# Shaping a minibinder against a metal-sensitive repressor

Our target is a metal-sensitive transcriptional repressor from Thermosporothrix, or possibly one domain of it.

Here is its sequence: MKEQERYEYLRRQIRKECKRIRQLLRDGVTPEHARTIRRCNQRIAQCVLQLDQCIGRDRTDDILARIYIRLGLVNVNVRSLTPSVIAEIHE

The site is a mostly helical surface bordered by loops, with hydrophobic patches between a basic end and a largely acidic end. Our 66-residue minibinder lays its first helix across this surface, while its third helix and tail meet a target loop.

We start from this binder: LEDIILMRLDTLVLFRRVHRKSPEKLEAIDEVEKLLKEALKSPKAEEIFKIAKKIYYEHLAVDPNQ

Here is the predicted structure of the unmutated complex.
Amino acid sequence: MKEQERYEYLRRQIRKECKRIRQLLRDGVTPEHARTIRRCNQRIAQCVLQLDQCIGRDRTDDILARIYIRLGLVNVNVRSLTPSVIAEIHE
Amino acid sequence: LEDIILMRLDTLVLFRRVHRKSPEKLEAIDEVEKLLKEALKSPKAEEIFKIAKKIYYEHLAVDPNQ
């Protein structure tokens, strides 16, 4: 119970901070926004370290990647159709 | 500008965890980190940052303004 609750709490905190970062990036990157994002990143890093202790580094990395991908923060290595391929299809 | 560069450097720390399983993305992280550190020391920081930003959004992150 305490490990599962700690795991879920930490995962939610990471997601919360990532959402805040996403909003600040959408609003525009000013020096003030950059300083706020740095604080958010620091809080995420602390959560990641605690998750490492709970579930191990490999599982933590998988969860972190999933959160970042789901929130649209990182470029996934999924090849989209190139514009030239799309143009061929429509011709 | 320095605050933005430092923020990007902090983000790369987390990106090494996020992109750990992609050698291509880890190489991009190394190059962006090198450029951002160079920008902190250079009077041409703006020019160097633009190059770093291009690699960053091409390989690692989604540009929120697209």

Every structure here is computed rather than measured, as is every verdict on whether binding rises, falls or holds steady. We compare each mutant with the working design, the best so far, and carry substitutions forward only when the mutant improves on it.

## 1. Arg17 to Tyr and Lys21 to Glu

With Arg17 to Tyr and Lys21 to Glu, predicted affinity is far lower. Arg17, in the binder's first helix, forms salt bridges with target Asp52 and Asp61, and Lys21, in the following loop, pairs with target Asp62. The mutant cannot be placed reliably, but removing positive charge and adding negative charge plausibly clashes with this acidic patch.

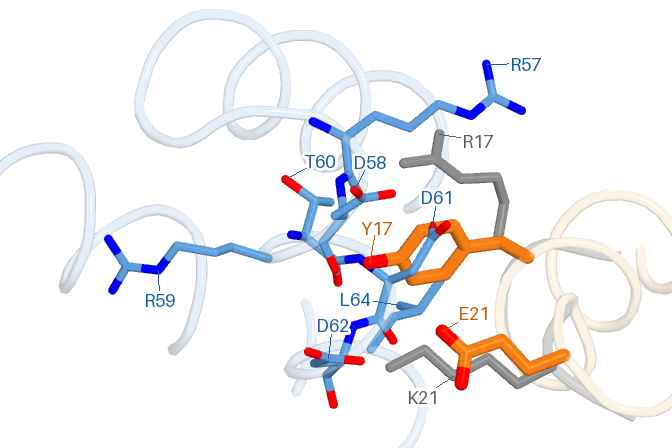
Arg17 to Tyr and Lys21 to Glu are overlaid on the earlier pose near target Asp61 and Asp62, with old side chains gray, new ones orange and target residues blue. The close-ups each come from a single predicted structure, whose polar contacts are dashed; only those that persist from model to model count as bonds in the text.

## 2. Leu14 to Asn and Arg17 to Lys

Pairing Leu14 to Asn with Arg17 to Lys is predicted to be damaging. Leu14 rests against target Asn41, Ile44 and Ala45, whereas asparagine hydrogen-bonds to Asn41 and Tyr68. Lysine keeps the bridge to target Asp61 but loses Asp52, and neighboring salt bridges break or rearrange. The new polar contacts apparently cannot repay these losses.

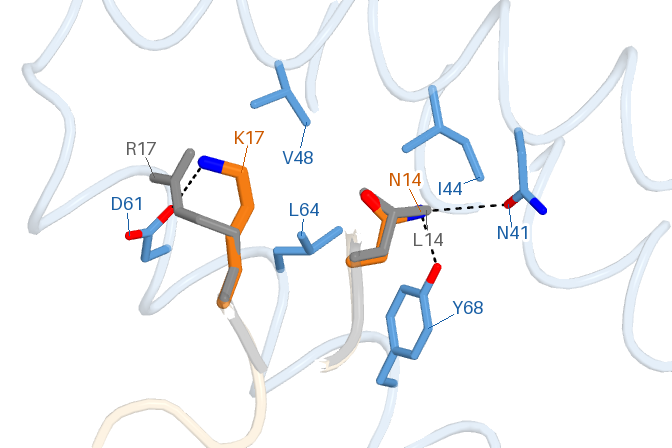
Leu14 to Asn and Arg17 to Lys appear with target Asn41, Asp61 and Tyr68.

## 3. Arg17 to Asn and Leu60 to Glu

Arg17 to Asn with Leu60 to Glu gives much lower predicted affinity. No trustworthy bound structure emerges, so we reason from the old contacts. Binder Leu60 bonds to target Asn75 through its backbone, which glutamate could also do. Short, neutral asparagine cannot replace arginine's salt bridges, making it a plausible but unproven cause.

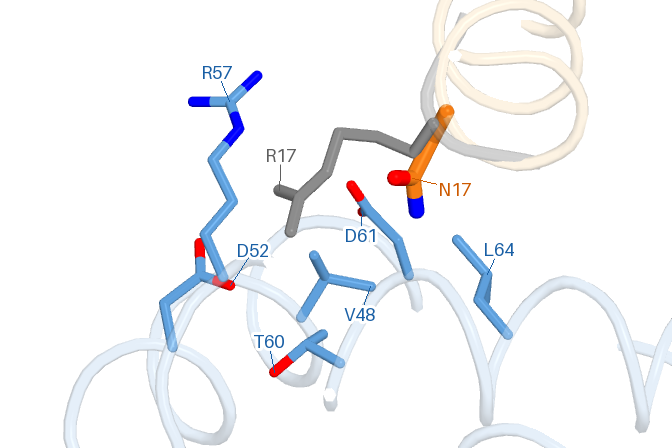
Arg17 to Asn is overlaid on the earlier pose beside target Asp52, Arg57 and Asp61.

## 4. Ile4 to Glu and Leu6 to Asp

Ile4 to Glu and Leu6 to Asp are predicted to be tolerated together. Early in the first helix, the new residues keep their predecessors' target partners, Val29 and Arg38 respectively. These positions seem not to require hydrophobic side chains.

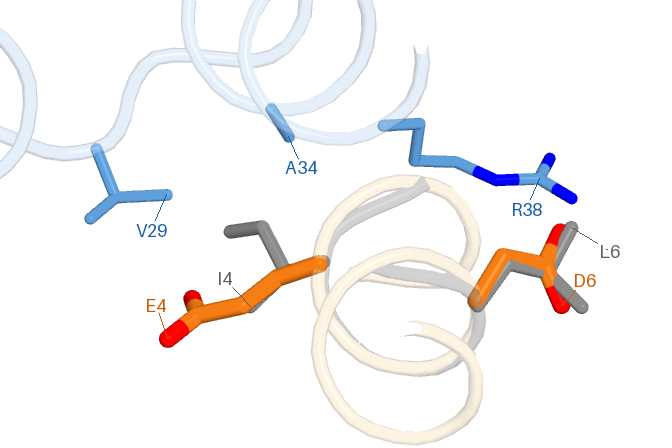
Ile4 to Glu and Leu6 to Asp are shown with target Val29, Ala34 and Arg38.

## 5. Phe15 to Val and Pro64 to Gln

Now take Phe15 to Val and Pro64 to Gln: predicted affinity is far lower. Phe15 spans target Tyr68 and Val74, but the smaller valine reaches only Val74. In the tail, glutamine gives up proline's contact with target Leu25 and Arg26. Backbone hydrogen bonds to the target loop also disappear, and either substitution could be responsible.

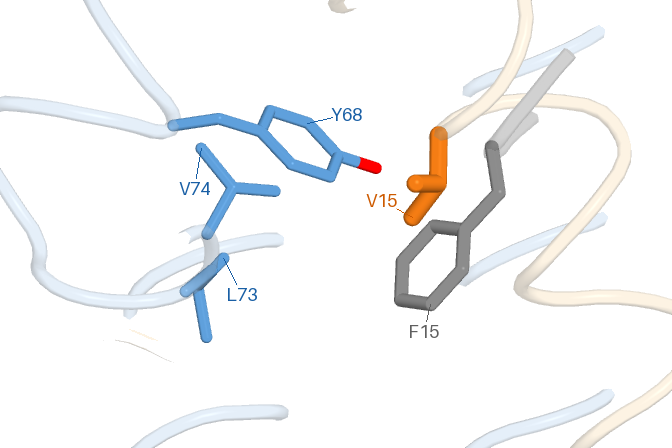
Phe15 to Val is drawn beside target Tyr68, Leu73 and Val74.

## 6. His19 to Tyr

His19 to Tyr leaves predicted affinity essentially unchanged. At the end of the first helix, either ring lies against target Val74, and tyrosine adds a hydrogen bond to the backbone of target Asn75. Notice that an extra bond need not pay, perhaps because its partners must first shed water.

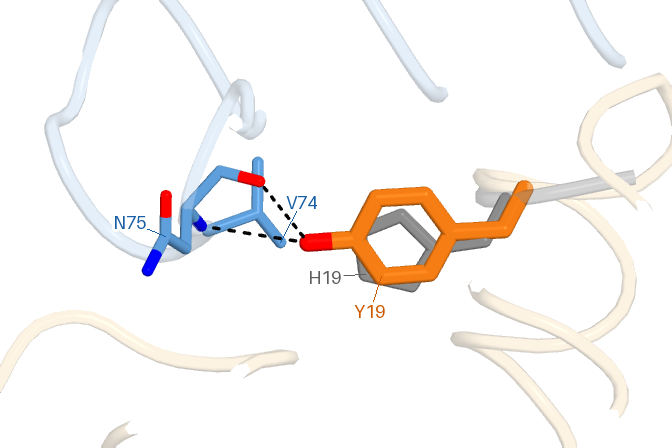
His19 to Tyr appears next to target Val74 and Asn75.

## 7. Lys25 to His

Lys25 to His, in the second helix, is predicted to be tolerated. Histidine retains lysine's hydrogen bond to the target backbone at Asn75, adds another at Asn77, and touches Val76 and Val78. Meanwhile, binder Val62 loses its backbone bond with target Leu73, so gains and losses may cancel.

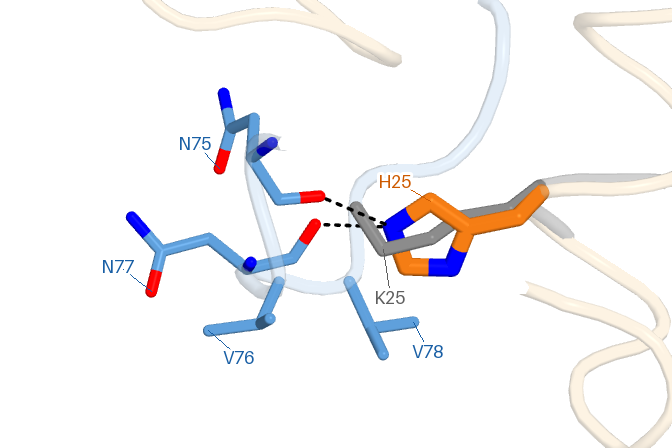
Lys25 to His is shown along target Asn75 through Val78.

## 8. His19 to Tyr and Val62 to Ile

Combine His19 to Tyr with Val62 to Ile, and predicted affinity is higher. This becomes the working design. Tyrosine again bonds to the backbone of target Asn75. In the tail, isoleucine shifts some packing from target Leu73 to Asn75 while keeping the backbone bond to Leu73. Since tyrosine alone makes little difference, isoleucine appears to help here, possibly in cooperation with it.

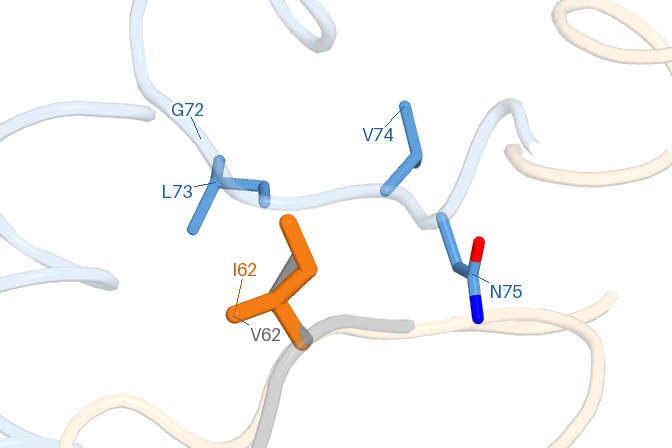
Val62 to Ile is drawn against target Gly72 through Asn75.

## 9. Val18 to Met and Glu58 to Leu

Val18 to Met with Glu58 to Leu is predicted to be severely damaging. Val18 nestles among target Leu64, Ala65 and Tyr68, and methionine loses Leu64. Position 58 loses its backbone hydrogen bond to target Asn75. The binder also shifts, separating its Thr11 and Leu14 from target Asn41. Methionine may be too long for this space, although the pair leaves that unresolved.

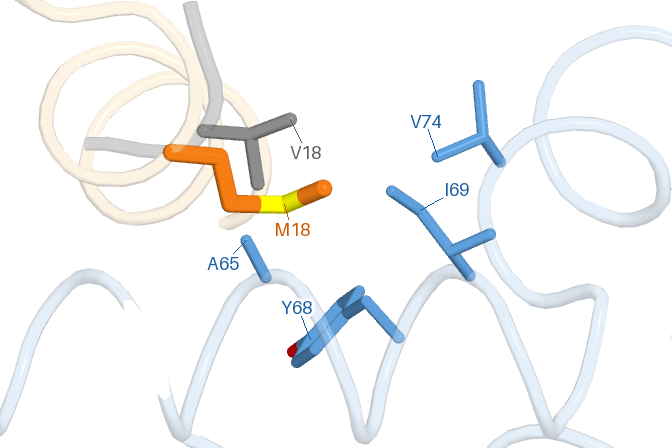
Val18 to Met appears among target Ala65, Tyr68, Ile69 and Val74.

## 10. Leu6 to Glu and Tyr57 to Leu

For Leu6 to Glu and Tyr57 to Leu, predicted affinity is lower. Position 6 still meets target Arg38, and position 57 only grazes target Asn75 either way, so local contacts explain little. The tail, however, loses hydrogen bonds to target Leu73 and Leu25. Perhaps Tyr57, in the third helix, helps position it.

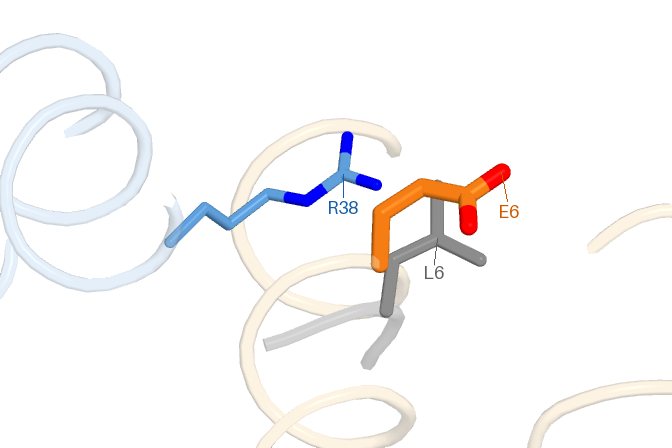
Leu6 to Glu is shown beside target Arg38.

## 11. Leu6 to Lys and Arg8 to Tyr

Together, Leu6 to Lys and Arg8 to Tyr are predicted to be advantageous, and both enter the working design. Lysine keeps leucine's contact with target Arg38 despite their like charges. Arg8 only brushes target Leu25 and Val29, and tyrosine finds no lasting partner. Nearby, binder Met7 and Asp10 gain packing against target Val29 and Arg38 respectively, so the benefit may be indirect.

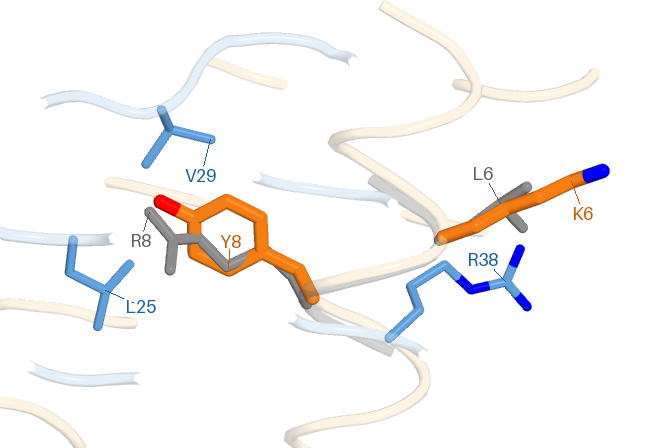
Leu6 to Lys and Arg8 to Tyr appear with target Leu25, Val29 and Arg38.

## 12. Leu14 to Gly and Arg20 to Tyr

After Leu14 to Gly and Arg20 to Tyr, predicted affinity is much lower. Glycine has no side chain to fill leucine's place against target Asn41, Ile44 and Ala45, and it tends to destabilize helices. Tyrosine forfeits Arg20's salt bridges to target Asp58 and Asp61. Both packing and charge may contribute.

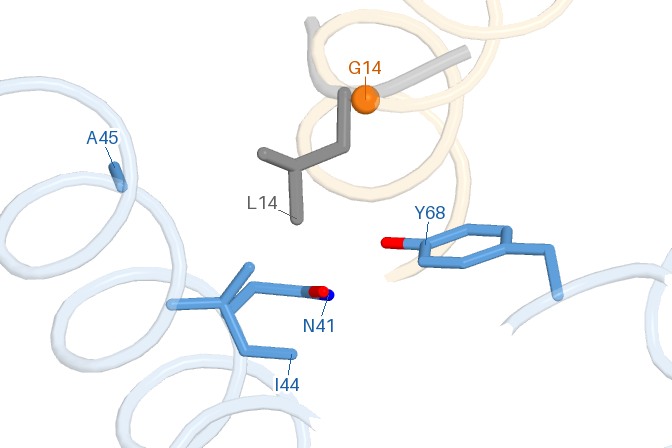
Leu14 to Gly is drawn with target Asn41, Ile44, Ala45 and Tyr68.

## 13. Ile4 to Pro

Ile4 to Pro gives higher predicted affinity, so we carry it forward. Isoleucine touches target Val29 and Ala34, while proline touches only Ala34. The contacts do not explain the gain. Proline is often comfortable in a helix's first turn, where its rigidity might steady the binder.

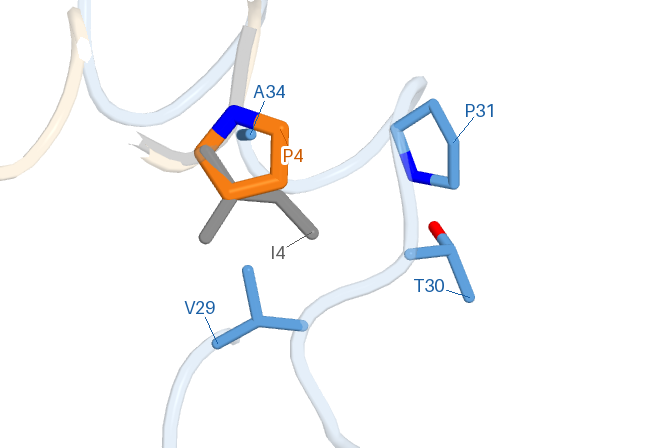
Ile4 to Pro is shown near target Val29, Pro31 and Ala34.

## 14. Lys6 to Gln and Ile62 to Gln

With Lys6 to Gln and Ile62 to Gln, predicted affinity stays about level. Gln6 remains against target Arg38 without the charge repulsion. Gln62 keeps target Gly72 but loses Val74, Asn75 and the backbone bond to Leu73. These effects may offset each other, or both may be small.

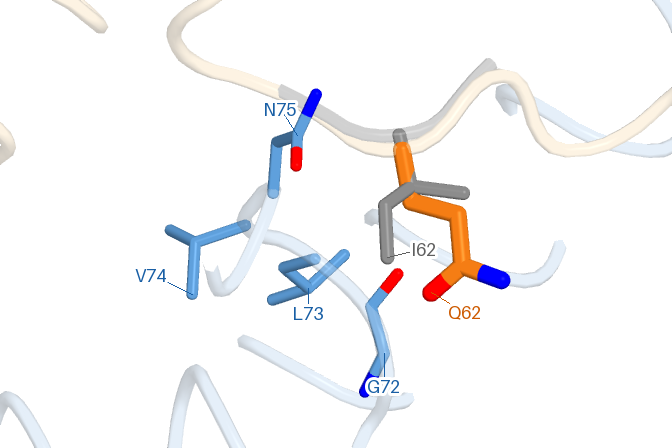
Ile62 to Gln appears alongside target Gly72 through Asn75.

## 15. Lys41 to Ile and Ile62 to Val

Lys41 to Ile plus Ile62 to Val is predicted to be tolerated. Binder position 41, in the second helix, has no persistent target contact in either form. Valine keeps target Gly72 and the bond to Leu73, but releases Val74 and Asn75. Isoleucine's earlier advantage may therefore depend on the surrounding sequence.

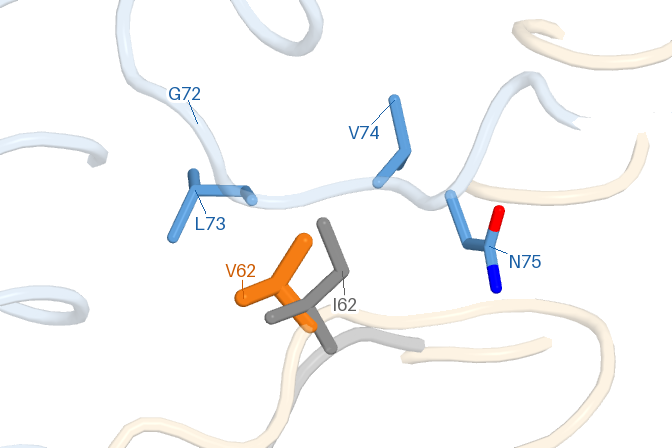
Ile62 to Val is shown with target Gly72 through Asn75.

## 16. Pro4 to Trp and Lys6 to Gln

When we make Pro4 to Trp and Lys6 to Gln, predicted affinity is lower. Tryptophan reaches beyond target Ala34 to Leu25, Val29, His33 and Ile37, and adds hydrogen bonds to the target backbone. Yet binder Met7 and Asp10 lose some packing. Gln6 still meets target Arg38 and appears in a tolerated mutant, so suspicion falls on replacing proline with a bulky ring.

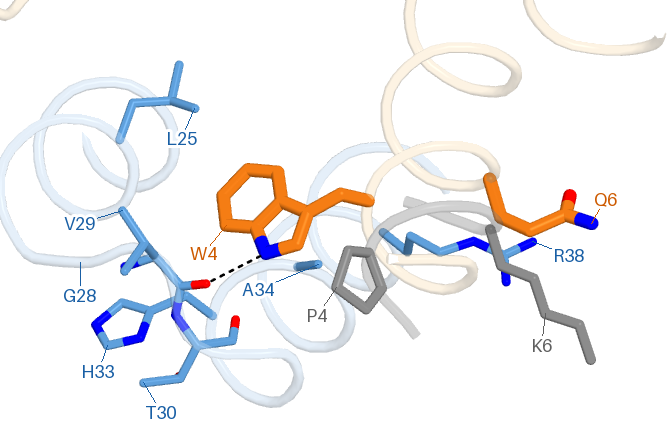
Pro4 to Trp and Lys6 to Gln are drawn with target Val29, His33, Ala34 and Arg38.

## 17. Lys6 to Arg and Asn65 to Gln

Lys6 to Arg and Asn65 to Gln make little difference to predicted affinity. Arginine preserves both the contact and the like charge beside target Arg38. Glutamine loses Asn65's hydrogen bond to the backbone of target Leu25 and merely skims that region, suggesting the bond is dispensable.

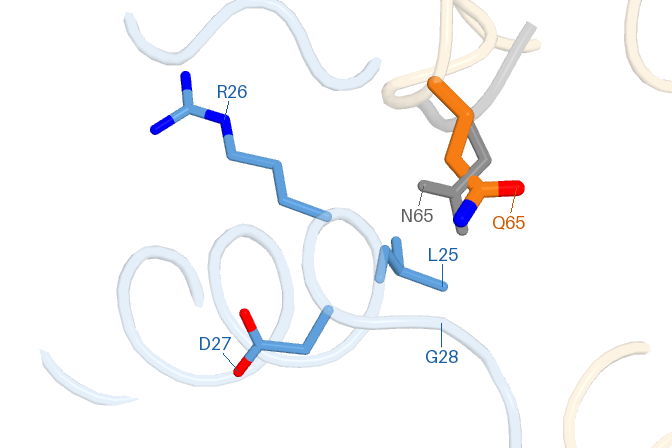
Asn65 to Gln appears near target Leu25 through Gly28.

## 18. Arg17 to Asp and Pro64 to Ile

The combination of Arg17 to Asp and Pro64 to Ile is predicted to be strongly damaging. Its bound arrangement is uncertain, so we cannot tell whether isoleucine replaces proline against target Leu25 and Arg26. Aspartate would probably repel target Asp52 and Asp61, the very residues arginine attracts.

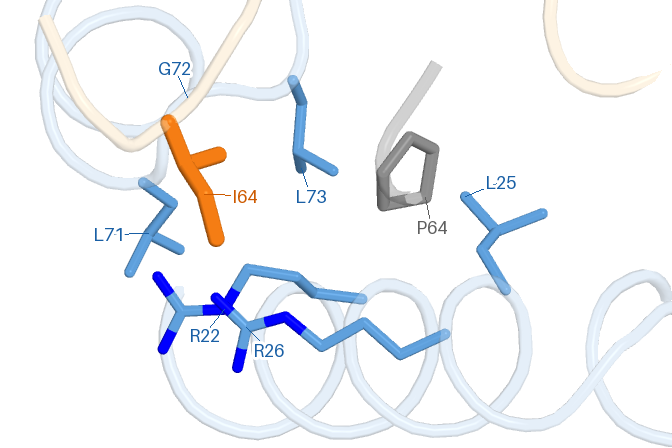
Pro64 to Ile is overlaid on the earlier pose near target Leu25, Arg26 and Leu73.

## The resulting design and the target's preferences

The overall best is mutant 13, whose predicted affinity is far higher than that of the starting binder. It carries Ile4 to Pro, Leu6 to Lys, Arg8 to Tyr, His19 to Tyr and Val62 to Ile, and its interface is modelled with confidence.

Its sequence is: LEDPIKMYLDTLVLFRRVYRKSPEKLEAIDEVEKLLKEALKSPKAEEIFKIAKKIYYEHLAIDPNQ

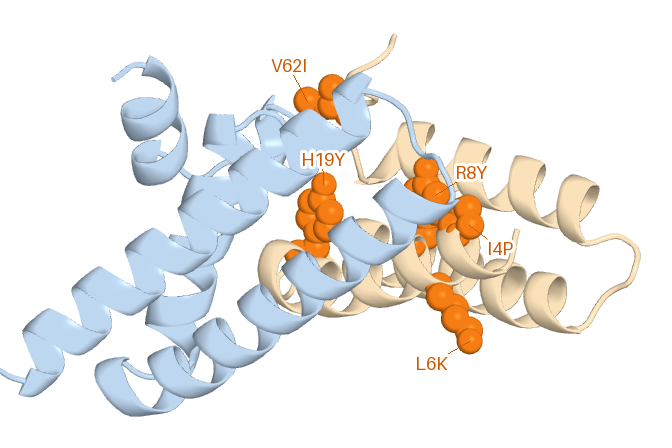
The final complex shows the target in pale blue, the binder in pale orange and side chains that differ from the start as orange spheres.

So what does this target want? The predictions favor a hydrophobic face on the binder's first helix: Met7, an aliphatic Leu14, an aromatic Phe15 and a compact Val18. Complementary charges flank it. Binder Asp3 and Asp10 meet target Arg35 and Arg38, while binder Arg17 and Arg20 face the acidic patch. Every mutant replacing Arg17 fares worse, even with lysine. Remember, though, that the evidence for this core comes from paired substitutions, and that Asp3, Met7 and Asp10 are never varied.

Around that core, the predictions favor proline at position 4, Lys6 together with Tyr8, and Tyr19 together with Ile62, although positions 6 and 62 accept alternatives. They also favor keeping the target loop around Asn75 engaged, through Tyr19, Lys25 and the binder backbone at positions 58 and 60.

The changes to avoid, on these predictions, are stripping positive charge from opposite the acidic patch, shrinking the central hydrophobic side chains, and adding bulk at binder positions 4 or 18.